Engineer: The target is small ribosomal subunit protein uS17 from Thermoplasma acidophilum: MYTRNIGLDVKLPESECNDPHCPYHGKLSVRGQVLTGKVVSANMTKSAVVAREYQQYIPKYERKATKIKKYHVHVPDCIKIKPGDTVRFAECRKLAKTISFVIVEKVNQ

The starting design is a 90-residue minibinder: SDEYEEMVADYADVLADAVMANPIDSGVEIFADIVGMIFGPEAKEIAEEVLEDFKEEVKDAKEKGDRKAVFRIAKKYVRKFFEKMAEAHQ

Folding the sequences together gives this model.
């Protein structure tokens, strides 16, 4: 099999690659739920910065605040992205000092 | 409050990264899309309006590669964005 099942409800990439860190064509396992965010930058080799909101409960005001977080993610060779794209990404083993996520799907625009 | 300033700083950090890594106009549109995704389409329109002046003000700092200055300017305009957001809900 040339594109393996990664155990997530995602659209499979249309092309194959030889990236050892690809969850579909390499040996990288992914875990947890799939997160969605927007690509802020993609100028780095095989990696990108993705921004995503999260909710933080603030006990003092008894309400939630919408916070924003940056994720440094690995970009599999079979998934082409650019700044401004909306992507889905999932947690994986630590691939570099700041990279423990991998892109699993580019959302159709 | 300290929580407000932390939120301003976090959004400004994203805006700064966007304009440091991309042409200024593209970086602003990425940020506007992000706040539109988070807060809805009115937030995107507010960001586009507020950040028009940011595009001009940030040029010199970006040309010099001065991310600290880009971040300071970004915080100024992120504050204006949240002020405008609050006004829209009154």
């Amino acid at each position: 099999m040339y594109t393996r099942n990664i155990g997530l409800d995602v659209k499979l990439p249309e092309s194959e690659c030889n990236d050892p860190h690809c969850p579909y064509h390499g040996k990288l396992s992914v875990r947890g739920q799939v997160l969605t965010g927007k690509v802020v930058s993609a100028n780095m080799t095989k990696s990108a910065v993705v921004a995503r909101e999260y909710q933080q409960y603030i006990p003092k005001y008894e309400r939630k605040a919408t916070k924003i977080k940056k994720y440094h993610v690995h970009v599999p060779d079979c998934i082409k992205i650019k700044p401004g794209d909306t992507v889905r990404f999932a947690e994986c083993r630590k691939l570099a000092k700041t990279i423990s996520f991998v892109i699993v799907e580019k959302v159709n625009q | 409050s300290d929580e407000y300033e932390e939120m301003v700083a976090d959004y400004a950090d994203v805006l700064a990264d966007a304009v440091m890594a991309n042409p200024i106009d593209s970086g602003v549109e990425i940020f506007a899309d992000i706040v539109g995704m988070i807060f809805g389409p009115e937030a995107k329109e507010i960001a586009e309006e507020v950040l028009e002046d940011f595009k001009e003000e940030v040029k010199d700092a970006k040309e010099k590669g001065d991310r600290k200055a880009v971040f300071r300017i970004a915080k100024k305009y992120v504050r204006k964005f949240f002020e405008k957001m609050a006004e829209a809900h009154q």

Where does it sit?

Analyst: Mainly against the target's strands. On binder helix 1, Y11 and V14 meet target I68, while acidic side chains pair with target K67 and K70. Helix 2 lies against target K38, E53, T66, P83 and G84. These structures and all the binding effects, however plausible, are computed rather than measured.

Engineer: Binder D10 and D13 form salt bridges with target K67 and K70, respectively. What does D10E+D13A do?

Analyst: Predicted binding is about the same, so the starting design remains the parent sequence. E10 keeps the K67 bridge and adds a hydrogen bond to target Y54, while A13 only grazes K70. Gain and loss may cancel, or the D13 bridge may matter little.

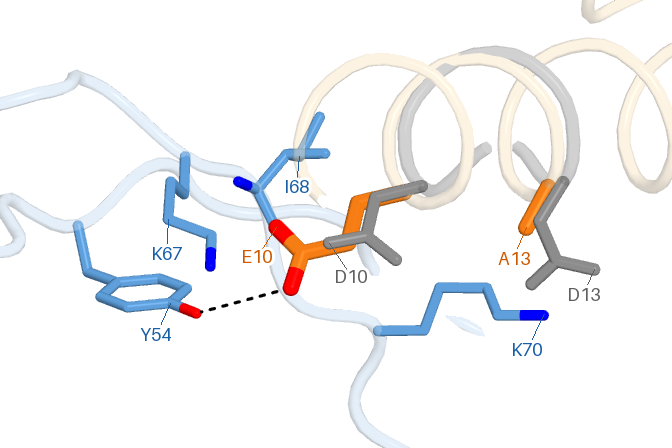
D10E+D13A beside target Y54, K67, I68 and K70, with old side chains gray, new ones orange and target residues blue. Each close-up shows one of several predicted models, with close polar atoms joined by dashes; the text counts only contacts that most of the models share.

Engineer: And P23E, at a binder loop position with no lasting target contact?

Analyst: The modelled interaction gets stronger, and this mutant becomes the parent sequence. E23 has no steady partner either, though binder V14 now reaches target A51. Removing proline may let the loop settle differently, but the contacts offer no clear explanation.

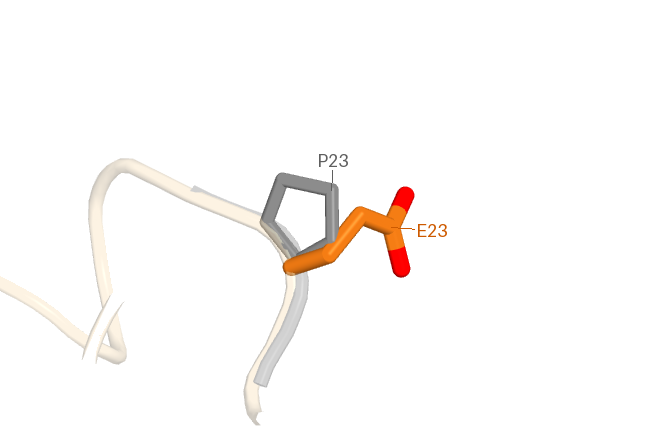
P23E, with no target residue near enough to draw.

Engineer: Binder V14 rests against target A51, I68 and K70. How does V14I fare?

Analyst: It is far less likely to bind, by the model, and is dropped. The binder no longer has a reliable placement. Isoleucine adds just one carbon, which suggests that valine already fills the available space.

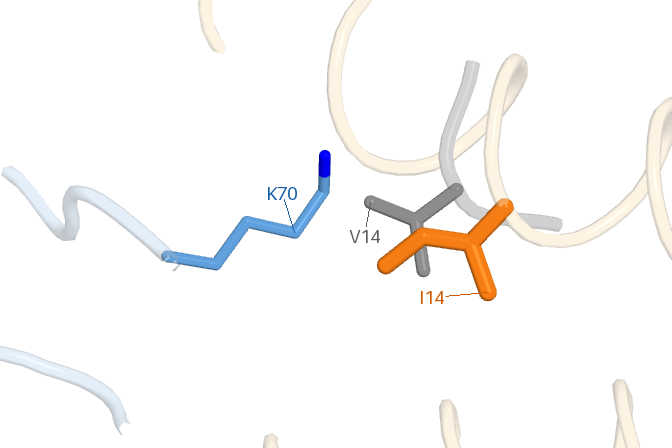
V14I near target K70, with the old binder laid onto the new pose.

Engineer: What about A21Q+R67Y? Binder A21 touches target S41 and hydrogen-bonds through its backbone to N43, while binder R67 sits near the like-charged target K70.

Analyst: The prediction is essentially level, and the parent sequence stays. Q21 keeps alanine's contacts and adds a hydrogen bond to N43. Y67 removes the charge opposition without finding a partner. Losses elsewhere, including the bridge from binder E6 to target K67, may offset these gains.

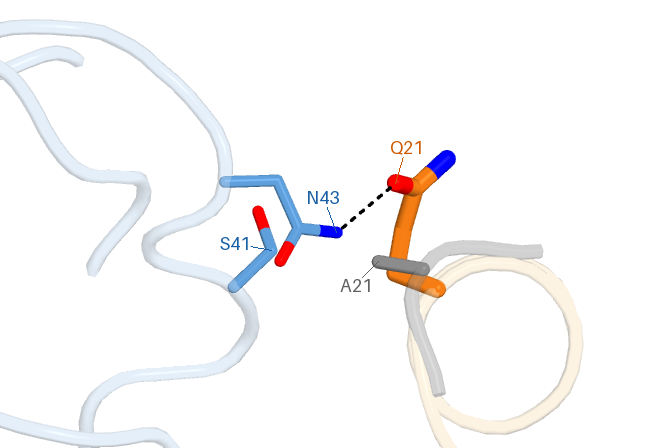
A21Q beside target S41 and N43.

Engineer: And A21L alone, at that same spot by target S41 and N43?

Analyst: Predicted binding is weaker, so alanine stays. Leucine preserves the local contacts, but binder V14 loses target A51 and binder I38 loses target T66. A branched, oily group may fit this polar spot poorly and nudge the helices out of place.

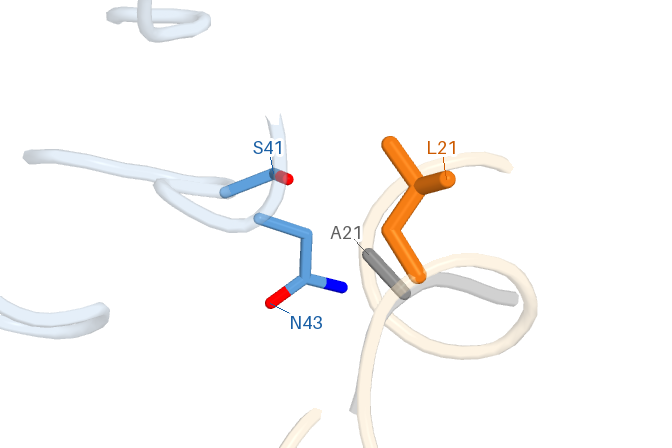
A21L beside target S41 and N43.

Engineer: Y11Q+A21Y changes that alanine along with binder Y11, which lies against target I68 and hydrogen-bonds to the T66 backbone. What happens?

Analyst: This mutant comes out far behind in the prediction and is set aside. Q11 still touches I68 but loses the hydrogen bond, and Y21 adds nothing to alanine's contacts. Binder V14 also parts from target A51 and K70. Either the lost ring at 11 or the added bulk at 21 could be responsible.

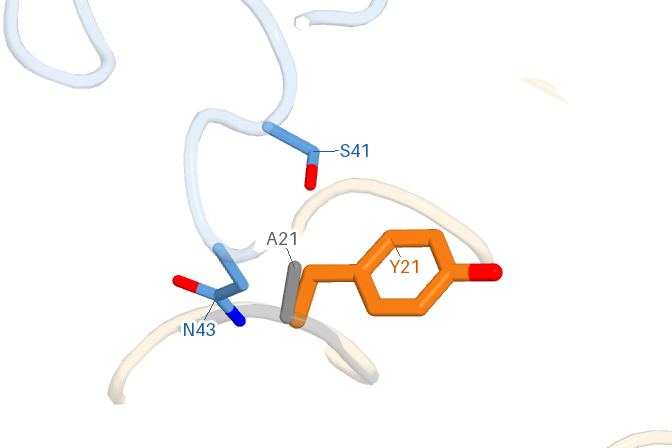
A21Y beside target S41 and N43.

Engineer: Binder A18 only brushes target V40, and binder E48, on helix 3, has no steady target contact. What does A18L+E48K give?

Analyst: It is predicted to bind slightly more tightly, and both replacements enter the parent sequence. L18 now sits against V40, K48 finds no partner, and binder D33 loses its contact with target K38. Better hydrophobic packing is a plausible reason, though the charge reversal could also contribute.

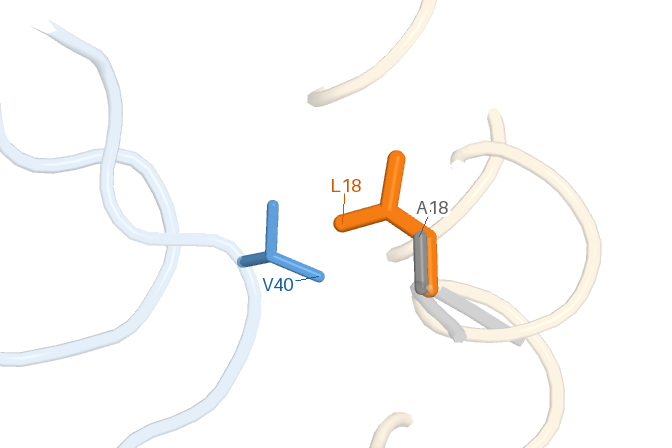
A18L beside target V40.

Engineer: How about I24P? Binder I24 begins helix 2 and makes no consistent contact with the target.

Analyst: Predicted binding hardly moves, so the parent sequence is unchanged. P24 also stays clear of the target, and the hydrogen bond from binder N22 to the target V40 backbone disappears. Proline is often tolerated at the start of a helix, which may apply here.

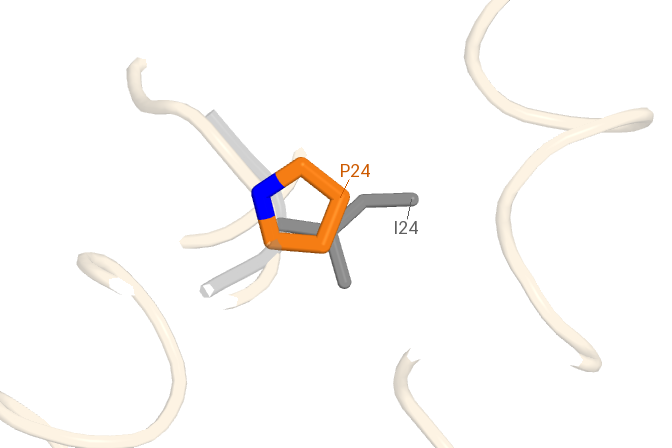
I24P, with no target residue within drawing range.

Engineer: Also on helix 2, binder S26 has no regular target partner and F39 leans on target T66. What comes of S26A+F39G?

Analyst: Predicted binding is stronger, and this becomes the parent sequence. A26 stays off the target and G39 just skims target E53. Binder Y11, however, trades its hydrogen bond to the T66 backbone for one to E53 and lies against that residue, while binder I38 gains target Y54. Removing the ring may let its neighbours settle, and alanine may steady the helix, but neither effect is isolated.

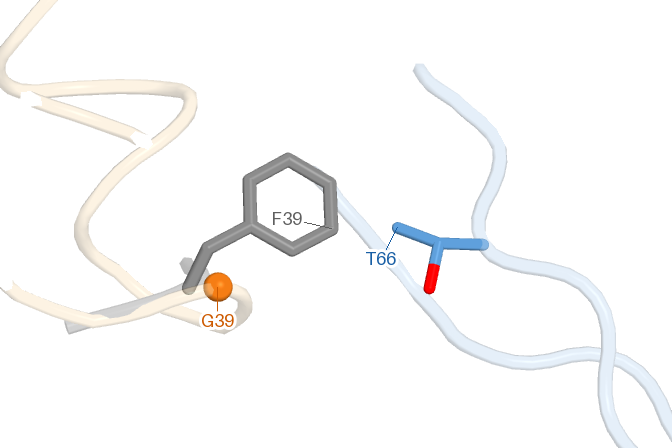
F39G beside target T66.

Engineer: Binder I30 covers target P83 and G84, and binder I34 lies along target K38. What about I30W+I34R?

Analyst: The modelled interaction gets much weaker, so both isoleucines stay. The binder shifts, with W30 meeting target K38 and I68, and R34 forming a salt bridge with target E53. Binder Y11 loses its packing against target E53 and K67, and binder V14 leaves target A51. The larger side chains seem to win their contacts at the expense of the existing fit.

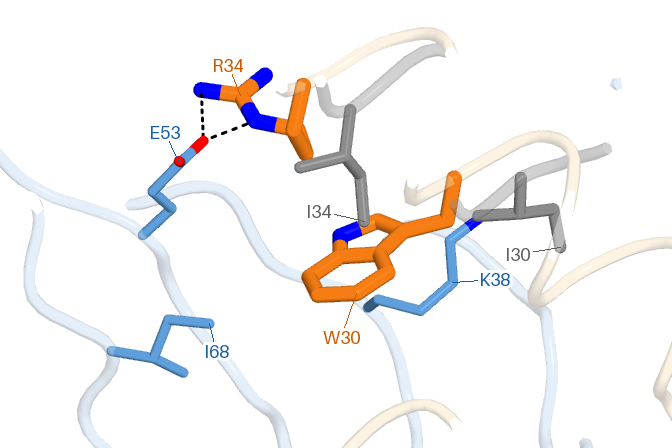
I30W+I34R with target K38, E53 and I68, the old binder overlaid on the new pose.

Engineer: I30H+I38H again changes the residue over target P83 and G84, plus binder I38, which touches target E53, Y54, Q55 and T66. How does it compare?

Analyst: By the model, it is much less likely to bind, and it is not kept. No dependable binding arrangement emerges, so new contacts cannot be assigned. Flat, polar histidine may substitute poorly for isoleucine's packing at either position or both.

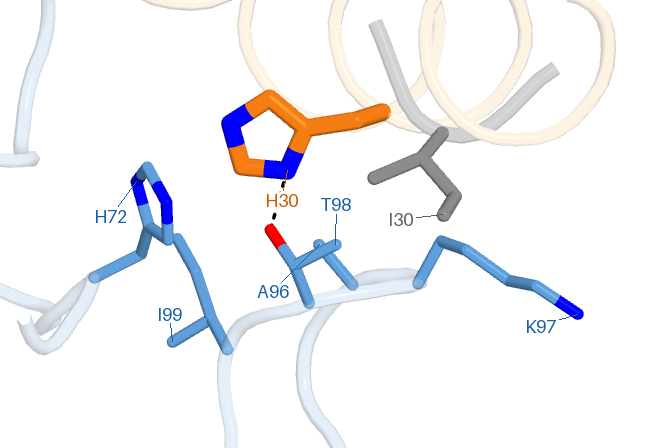
I30H with target H72, A96, K97, T98 and I99, the old binder overlaid on the new pose.

Engineer: Binder Y11 now hydrogen-bonds to target E53 and rests against E53, K67 and I68, while binder V35 scarcely reaches E53. What does Y11T+V35N do?

Analyst: Predicted binding is far weaker, and the parent sequence stands. The binder's position becomes uncertain. Threonine is probably too short to cover tyrosine's partners, although asparagine could also unsettle helix 2.

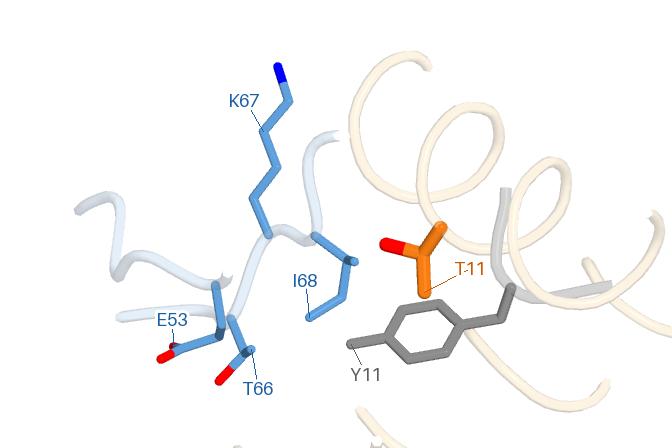
Y11T with target E53, T66, K67 and I68.

Engineer: And Y11K+I38R, replacing that tyrosine and the binder isoleucine over target E53, Y54, Q55 and T66?

Analyst: It comes out about even in the prediction and is not carried forward. K11 forms a salt bridge with E53. R38 lies along E53, Y54 and Q55 and hydrogen-bonds to Q55, and the start of helix 1 gains contacts too. Long, positive side chains appear to be a workable alternative around this acidic residue, at least as a pair.

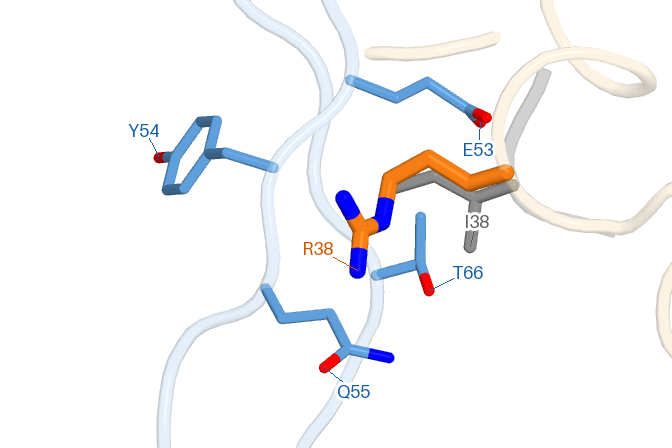
I38R beside target E53, Y54, Q55 and T66.

Engineer: Binder L18 contacts target V40, and binder R72, on helix 4, has no steady target partner. What about L18I+R72K?

Analyst: The modelled interaction is much the same, so neither replacement is kept. I18 still meets V40, and K72 stays off the target. Binder D33 gains a salt bridge to target K38 as binder M37 loses contact with it. Both replacements conserve their chemistry, which probably explains the tolerance.

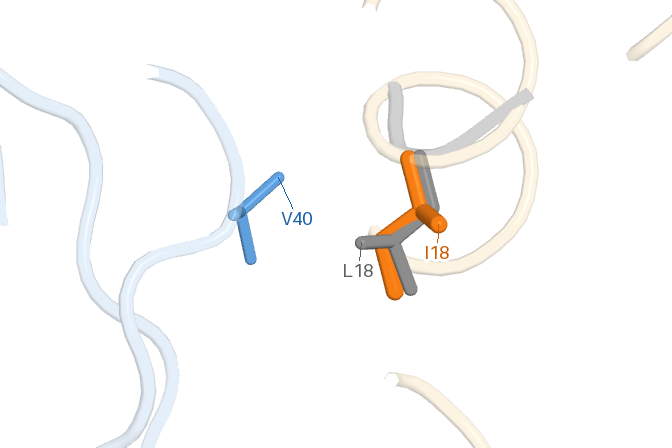
L18I beside target V40.

Engineer: L18A+E23P restores the binder's original residues, at the contact with target V40 and at the loop position without a partner. What follows?

Analyst: Predicted binding is roughly unchanged, and the parent sequence stays. A18 hardly reaches V40 and P23 has no lasting contact, while binder D33 and V35 settle against target K38 and E53, respectively. Those contacts may compensate, and any benefit from L18 or E23 seems to depend on the surrounding sequence.

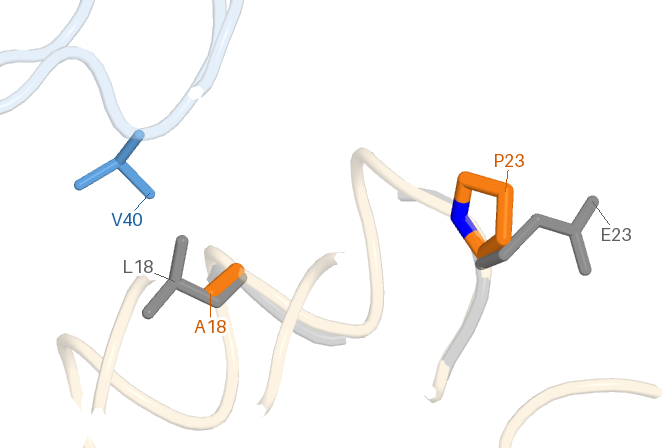
L18A+E23P, with target V40.

Engineer: Which design is best overall?

Analyst: The one carrying A18L+P23E+S26A+F39G+E48K. It comes out far ahead of the start in the prediction, with a confidently modelled interface: SDEYEEMVADYADVLADLVMANEIDAGVEIFADIVGMIGGPEAKEIAKEVLEDFKEEVKDAKEKGDRKAVFRIAKKYVRKFFEKMAEAHQ

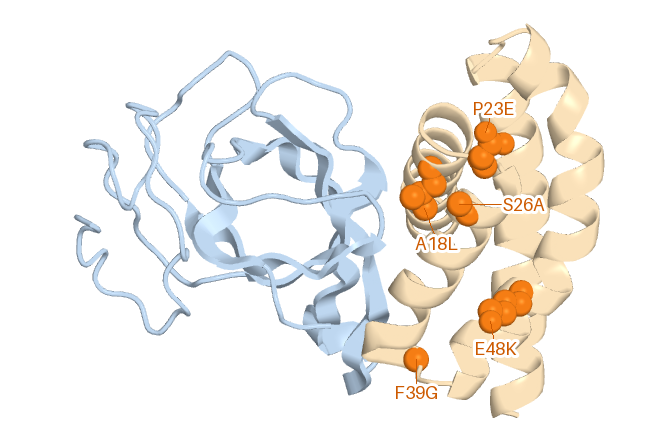
The whole final complex, with the target pale blue, the binder pale orange and side chains that differ from the start as orange spheres.

Engineer: What does this target want from a binder?

Analyst: The predictions favor closely fitted hydrophobic side chains: binder V14 against target A51, I68 and K70, binder I30 over target P83 and G84, and binder I34 along target K38. Around target E53, they favor tyrosine at binder position 11 with isoleucine at 38, though lysine and arginine together do about as well.

They also favor a small residue at binder position 21 and the pairing of A26 with G39. Position 18, facing target V40, accepts leucine, isoleucine or alanine. Binder D13 and D17 supply negative charge to target K70, although D13 appears replaceable alongside D10E.

The predictions argue against isoleucine at 14 and leucine at 21. Less directly, since the evidence comes from paired replacements, they discourage aromatic rings at 21 or 30 and smaller uncharged polar residues at 11. A new contact seems worth little if it displaces the packing already there.